# A nanobody against a Rhodocyclaceae thioredoxin family protein

Exposed tryptophans with arginines nearby pose a double chemical problem: a binder must cover broad, greasy rings while leaving charged groups with water or a polar partner. This site, on a thioredoxin family protein from a Rhodocyclaceae bacterium, offers Trp30 and Trp73 in loops, Trp33 and Arg35 in a helix, and further loop arginines at 71 and 90.

Target sequence: MTTDYTPDAIDQALIDAAAGPLLLDFGTNWCGWCRSARPLVDEIVAAHPLLRHVRIEDGPGRRLGRRYRVRHWPTLVLLSGGEERARVVRPGARDDLAPLLAHLDSQPE

Starting nanobody: QVQLVESGGGVVQPGRSLRLSCAASGSISGLNPMGWYRQAPGKQRELVASIIIFDGKTNYADSVKGRFTISRDNSKNTMYLQMNSLKPEDTAVYYCYAARESDDDDDIGGYKYYWGQGTQVTVSS

In silico complex, binder last:
Amino acid sequence: MTTDYTPDAIDQALIDAAAGPLLLDFGTNWCGWCRSARPLVDEIVAAHPLLRHVRIEDGPGRRLGRRYRVRHWPTLVLLSGGEERARVVRPGARDDLAPLLAHLDSQPE
Amino acid sequence: QVQLVESGGGVVQPGRSLRLSCAASGSISGLNPMGWYRQAPGKQRELVASIIIFDGKTNYADSVKGRFTISRDNSKNTMYLQMNSLKPEDTAVYYCYAARESDDDDDIGGYKYYWGQGTQVTVSS
């Protein structure tokens, strides 16, 4: 039902080829912060049907998390046109997602 | 201080089984999760299985799903990996690991990882 974090969810080639807004969500299925953030993130994803949302497992040996400079889980990176537009770390409330919403709500989608 | 001690590795033929054990000792309060990583020659260390200590939820790599089972004996602070239907591709050093929340920005994802010394598993005809 909900998307779980997986190690092969996406690679850099697919990220570079994405046509619309893409929300990369780095974390783990066991991380308490990730579990707490899930309902907040799922709400905004449901409200933006053209937004692709991908949960990417991070951890020892995971290169994509290093490429996007992920330090804490979860880290949410919003890309558009291959470029990072906003980033949110460990959201605890809807207001913490404001940087993502500012971009998403300003788009003609 | 956290000590993790693995046992149960060895050399087996394809299709056979092994059971790995990991005993945890020391300052183990707050460890969550625990599980197993493995590293084959020339490859990066990869997650095999994990167990959430507080609710028992398990996670498995797709390559081992249905063949490997992680379990835990709470009374002995010991975790197990039952490895059935072993394949040559399972050949690796298997590391017991545990994680704990950390304030250090250099720790991965906000967690400090603790590792055992590793136990060799070789699946070969």
């Amino acid at each position: 039902m909900t998307t779980d974090y997986t190690p092969d969810a996406i690679d850099q080639a697919l990220i570079d080829a994405a046509a619309g807004p893409l929300l990369l969500d780095f974390g783990t299925n066991w991380c308490g912060w990730c579990r707490s953030a899930r309902p907040l993130v799922d709400e905004i994803v449901a409200a933006h049907p053209l937004l692709r949302h991908v949960r990417i497992e991070d951890g020892p040996g995971r290169r994509l998390g290093r490429r996007y400079r992920v330090r804490h889980w979860p880290t949410l990176v919003l890309l558009s046109g291959g470029e990072e537009r906003a980033r949110v770390v460990r959201p605890g409330a809807r207001d913490d997602l404001a940087p993502l919403l500012a971009h998403l709500d300003s788009q003609p989608e | 201080q956290v000590q993790l001690v693995e046992s149960g590795g060895g050399v087996v033929q394809p299709g056979r089984s092994l059971r790995l054990s990991c005993a945890a000792s020391g300052s183990i309060s707050g460890l969550n999760p625990m599980g197993w990583y493995r590293q084959a020659p020339g490859k990066q260390r990869e997650l095999v299985a994990s167990i959430i200590i507080f609710d028992g939820k398990t996670n498995y790599a797709d390559s081992v799903k249905g063949r490997f089972t992680i379990s835990r004996d709470n009374s002995k602070n010991t975790m197990y990996l039952q490895m059935n239907s072993l394949k040559p591709e399972d050949t690796a050093v298997y590391y017991c690991y545990a994680a704990r929340e950390s304030d250090d920005d250099d720790d991965i994802g906000g967690y400090k990882y603790y590792w055992g010394q590793g136990t060799q598993v070789t699946v070969s005809s």

Every structure and binding verdict here comes from computation, not experiment. Numbering runs sequentially along each chain rather than following an antibody scheme.

The nanobody initially leans on its third binding loop, CDR3, which covers the target's Trp30, Pro60 and Trp73. Each variant is built on and compared with the working design, meaning the best so far.

## CDR3 and CDR2 around Trp30 and Arg35

Once isoleucine is put in place of the binder's Tyr97, the predicted interaction is undermined. This tyrosine, at the base of CDR3, has no steady target contact, yet the variant cannot be placed reliably on the target. The ring may support the loop, but the contacts do not explain the loss.

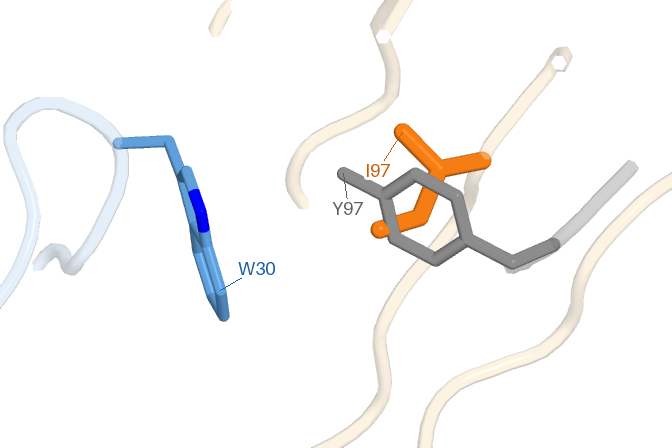
Isoleucine in place of Tyr97 beside Trp30, with the old side chain gray, the new one orange and target residues blue. The close-ups each come from a single predicted structure, whose polar contacts are dashed; the discussion ignores those that don't recur across predictions.

With glutamate in place of Asp55 in CDR2 and tryptophan in place of Tyr111 in CDR3, predicted binding goes down sharply. Asp55 only grazes the target's Arg35, whereas Tyr111 lies against its Trp30, Cys31 and Trp73. No dependable complex emerges. The larger ring may crowd that patch, though either replacement could be responsible.

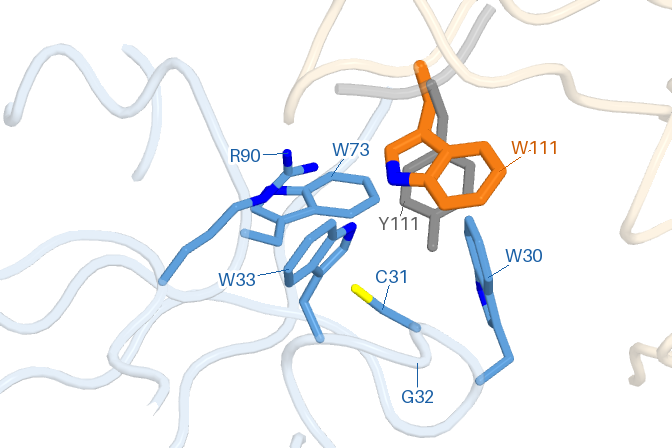
Tryptophan in place of Tyr111, with the target's Trp30, Cys31 and Trp73.

Serine in place of Asn32 in CDR1, together with serine in place of Lys57 in CDR2, is expected to strengthen binding. Position 32 gives up a faint touch on the target's Trp30, while position 57, previously without a steady partner, hydrogen-bonds to Arg35. Removing a positive charge near an arginine plausibly helps, but neither replacement is tested alone.

Elsewhere, the binder's Leu47, Ile52 and Asn59 settle against the target's Glu57, Arg35 and Asn29 respectively, and its Asp106 loses a salt bridge to Arg71. Both serines enter the working design.

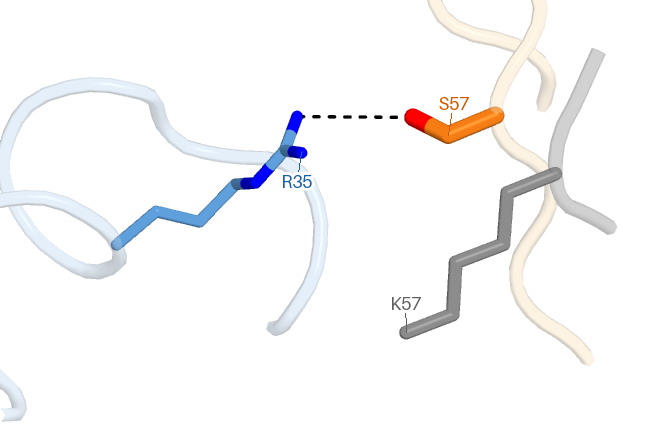
Serine in place of Lys57, with the target's Arg35.

Histidine in place of Asp55 seems to hurt modelled binding badly. In the working design, this aspartate now forms a salt bridge with the target's Arg35. Mostly neutral histidine makes no lasting contact, and the recently gained contacts of the binder's Leu47, Ile52 and Ser57 disappear too. The charge pair may hold this whole flank in position.

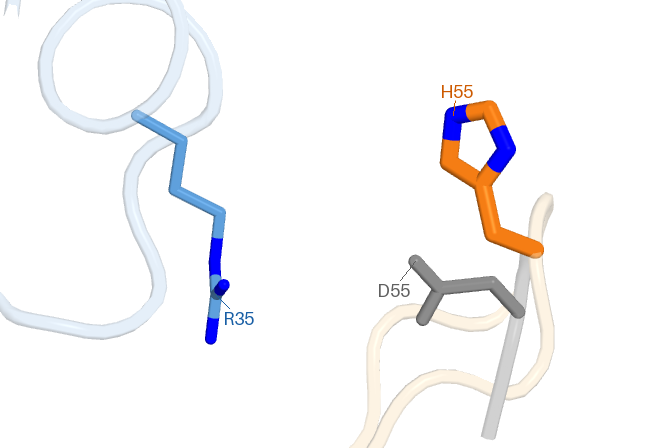
Histidine in place of Asp55, with the target's Arg35.

## CDR3 along Arg71 and Trp73

With serine in place of Gly110, predicted affinity sinks far below that of the working design. This CDR3 glycine hydrogen-bonds to the target's Arg71, backbone to backbone, and the serine variant finds no convincing bound position. Such a close approach may leave no room for a side chain.

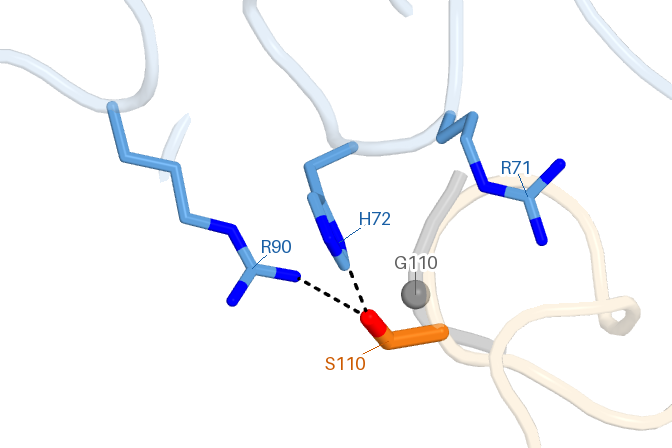
Serine in place of Gly110, with the target's Arg71, His72 and Arg90.

Alanine in place of Gly110 is a large predicted loss for binding. Again, the model cannot settle on a complex to replace the one with the Arg71 backbone bond. Since even a methyl group is too much, the position probably needs glycine's small size or its unusual backbone freedom.

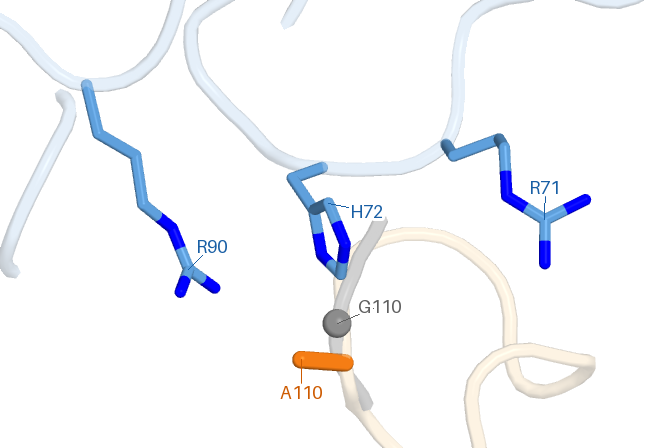
Alanine in place of Gly110, with the target's Arg71, His72 and Arg90.

Once histidine stands in place of Tyr111, the computed interaction is severely undermined. Tyrosine covers the target's Trp30, Cys31 and Trp73, while histidine leaves the docking uncertain. Its smaller, more polar ring is probably a poor match for this nonpolar patch.

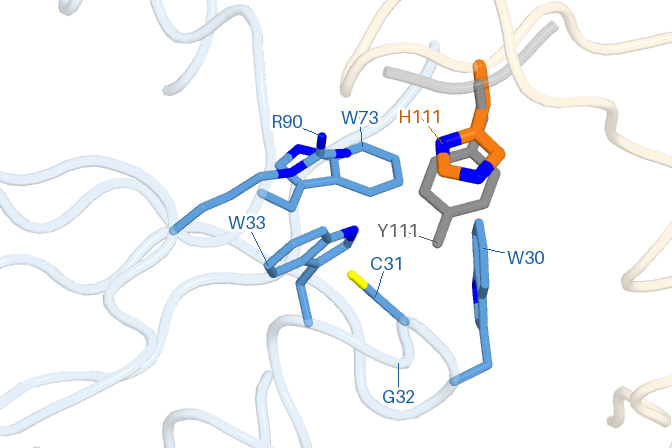
Histidine in place of Tyr111, with the target's Trp30, Cys31 and Trp73.

For valine in place of Ile108 plus lysine in place of Gly109, predicted binding drops steeply. The binder's Ile108 rests on the target's Gly59, Pro60 and Trp73. Its Gly109 hydrogen-bonds through the backbone to Arg90 and to the backbones of Arg71 and Trp73. The variant has no trustworthy pose. Valine offers less surface, and lysine brings bulk and positive charge near arginines, so either could be the cause.

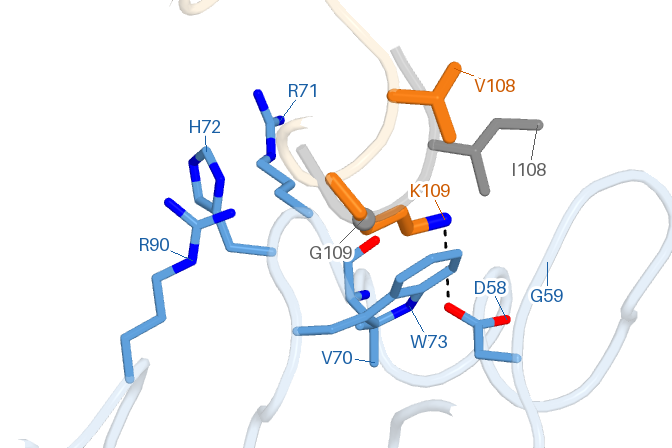
Valine in place of Ile108 and lysine in place of Gly109, with the target's Gly59, Arg71, Trp73 and Arg90.

## The faces of Trp30

Phenylalanine in place of Tyr113 is expected to strengthen binding. Both rings, late in CDR3, lie against the target's Trp30, Pro60 and Trp73, and the binder's Asp103 gains a hydrogen bond to His72. The hydroxyl is apparently dispensable, and shedding it may make the ring cheaper to bury. The working design keeps Phe113.

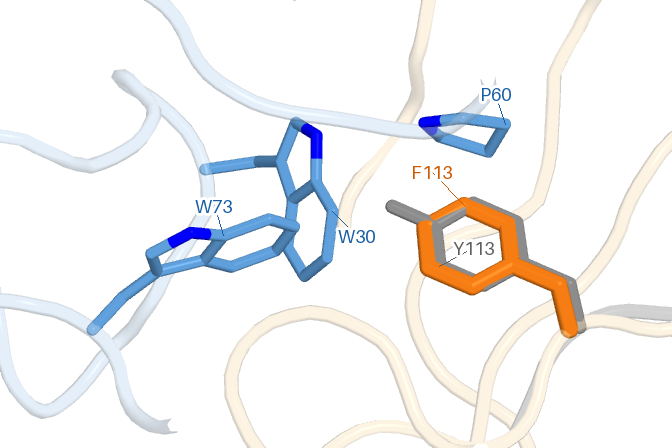
Phenylalanine in place of Tyr113, with the target's Trp30, Pro60 and Trp73.

Valine in place of Pro33 seems to help computed binding. Either residue at this CDR1 position presses on the target's Trp30, so the contacts show no obvious reason. A branched side chain or a freer backbone may fit the ring better. Val33 is carried forward.

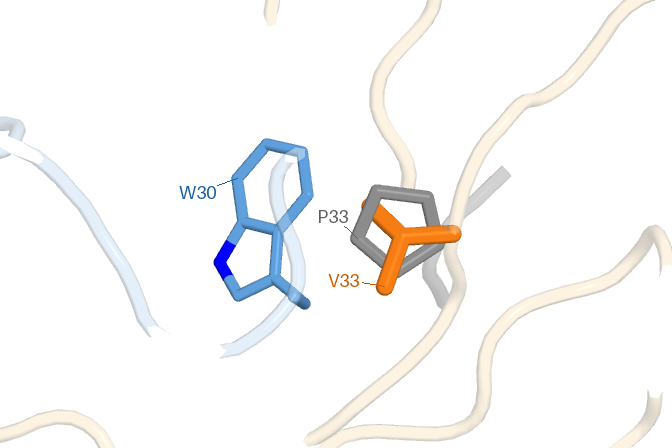
Valine in place of Pro33, with the target's Trp30.

With asparagine in place of Tyr111, affinity is predicted to fall well below the working design's. No reliable complex is found. As with histidine, a smaller polar group probably cannot supply the broad cover that tyrosine gives the target's Trp30, Cys31 and Trp73.

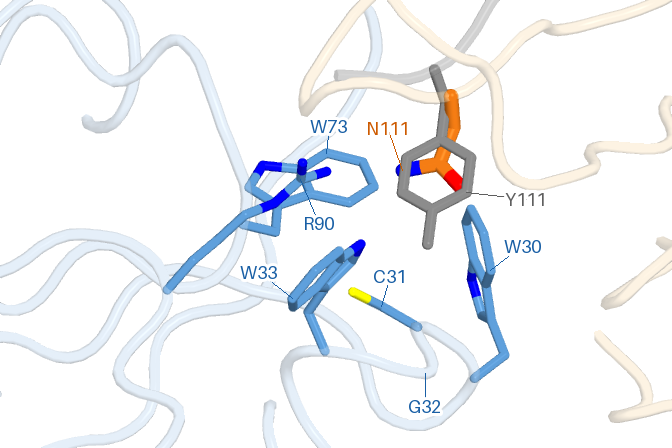
Asparagine in place of Tyr111, with the target's Trp30, Cys31 and Trp73.

## The polar rim

Lysine in place of Glu101 is a modelled loss for binding. This CDR3 glutamate hydrogen-bonds to the target's Trp33, whereas lysine merely leans on it, and the Asp103 bond to His72 goes too. The binder's Asp105 gains a salt bridge to Arg71, and its Tyr111 reaches Trp33 and the Gly32 backbone, but these do not compensate. An acid likely suits this arginine-rich surface better.

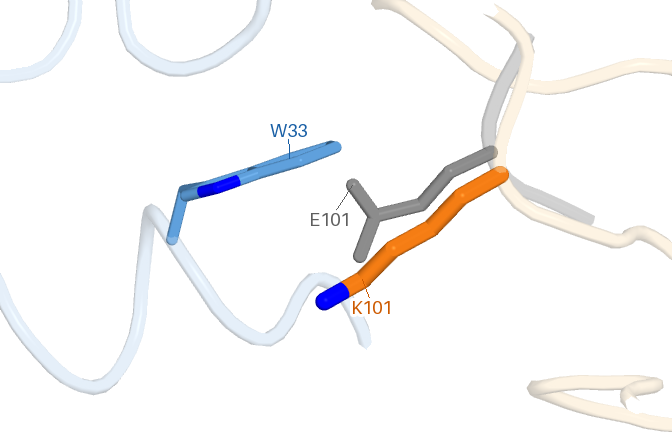
Lysine in place of Glu101, with the target's Trp33.

Once serine is put in place of Asn59, the predicted interaction is roughly preserved. The shorter CDR2 side chain only brushes the target's Asn29, on which the asparagine rests, while the binder's Asp105 pairs with Arg71. The Asn29 contact may be minor, or the two changes may cancel. The working design retains Asn59.

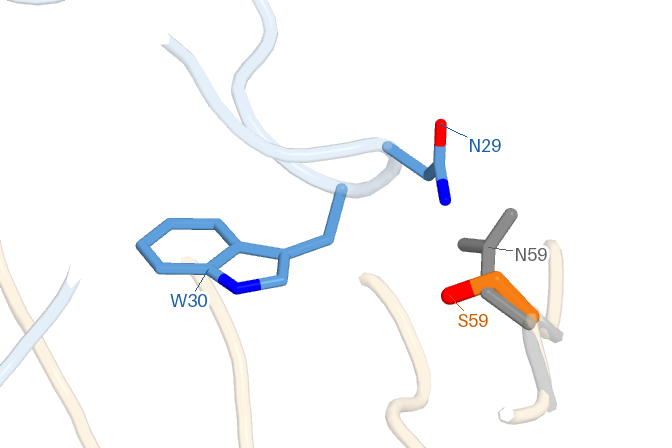
Serine in place of Asn59, with the target's Asn29 and Trp30.

With tryptophan in place of Asp105, computed binding stays about where it was. This CDR3 aspartate scarcely reaches the target's Arg71, tryptophan finds no regular partner, and the Asp103 bond to His72 lapses. The position probably faces mostly solvent, and the replacement is not adopted.

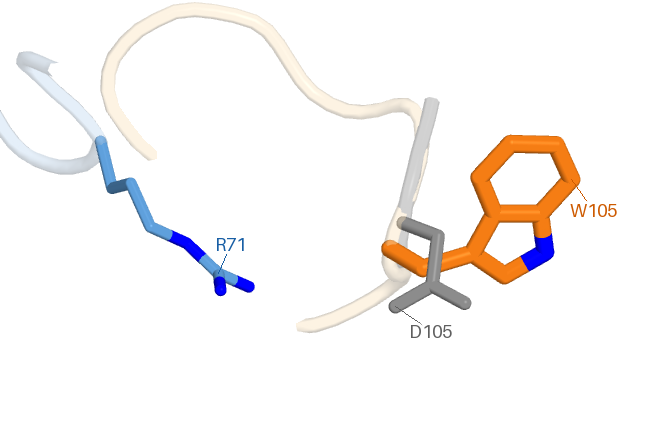
Tryptophan in place of Asp105, with the target's Arg71.

## CDR3 and CDR1 around Trp30 and Trp73

Asparagine in place of Gly110, combined with isoleucine in place of Tyr111, is expected to weaken binding greatly. The original pair provides the backbone bond to the target's Arg71 and the cover over Trp30, Cys31 and Trp73, and the variant cannot be docked with confidence. Given the serine and alanine results, losing glycine could suffice, so isoleucine cannot be judged separately.

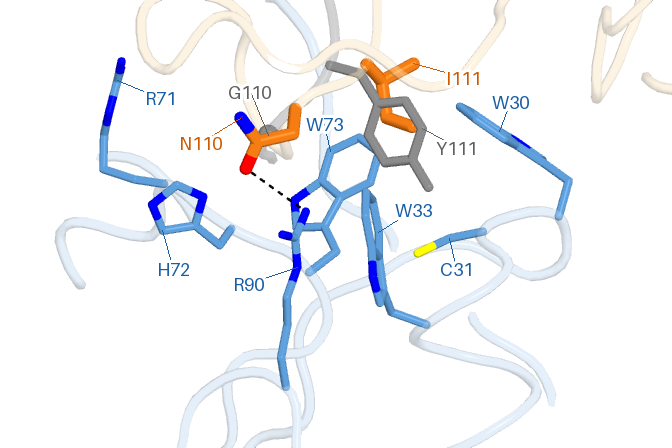
Asparagine in place of Gly110 and isoleucine in place of Tyr111, with the target's Trp30, Cys31, Arg71 and Trp73.

Isoleucine in place of Leu31 in CDR1, alongside phenylalanine in place of Tyr111, seems to hurt predicted binding. Neither residue at 31 holds a steady target contact. Phenylalanine keeps the packing on the target's Trp30, Cys31 and Trp73, and the binder's Asp105 gains a salt bridge to Arg71. A six-membered ring thus appears to preserve the pose, but the decline could reflect either the missing hydroxyl or the CDR1 change.

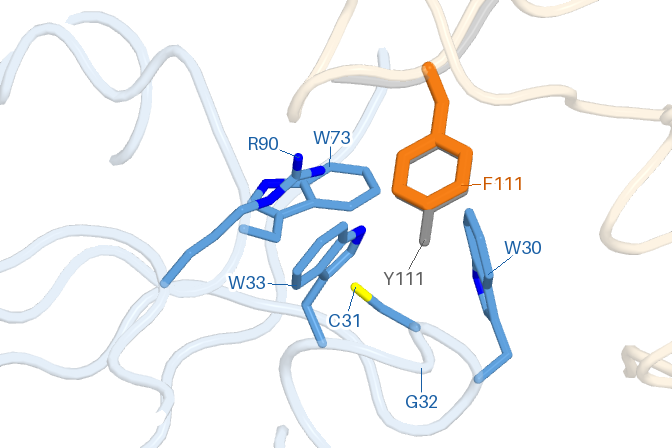
Phenylalanine in place of Tyr111, with the target's Trp30, Cys31 and Trp73.

## What this target asks of a binder

The best design carries Ser32, Val33, Ser57 and Phe113. Its interface is confidently modelled, and its predicted binding is far better than the starting nanobody's.

Final nanobody: QVQLVESGGGVVQPGRSLRLSCAASGSISGLSVMGWYRQAPGKQRELVASIIIFDGSTNYADSVKGRFTISRDNSKNTMYLQMNSLKPEDTAVYYCYAARESDDDDDIGGYKFYWGQGTQVTVSS

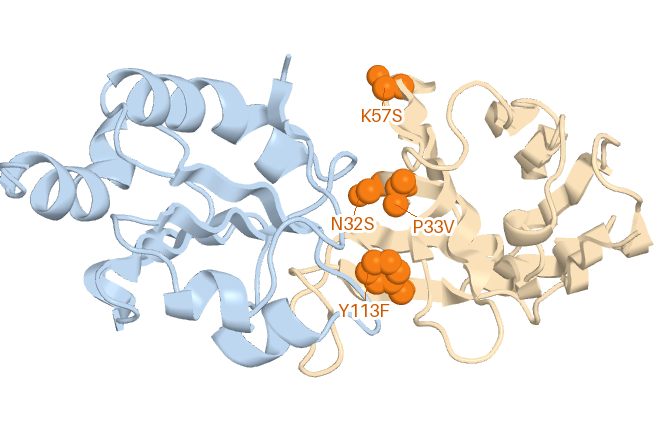
The final complex, with the target pale blue, the binder pale orange and side chains that differ from the start as orange spheres.

The predictions favor nonpolar cover for the target's Trp30, Pro60 and Trp73, with tyrosine at binder position 111, phenylalanine at 113 and valine at 33, supported by Ile108. They favor glycine at 110 for close backbone pairing with Arg71. Gly109 also bonds through its backbone, though it is never replaced alone. Tyr97 is worth keeping, and in the final model it hydrogen-bonds to Trp30.

Around this core, the models prefer acids at binder positions 55 and 101, facing the target's Arg35 and Trp33, and the pair of serines at 32 and 57. Positions 59 and 105 appear more tolerant. The predictions argue against any side chain at 110, smaller polar residues at 111, and trading away the acids at 55 or 101.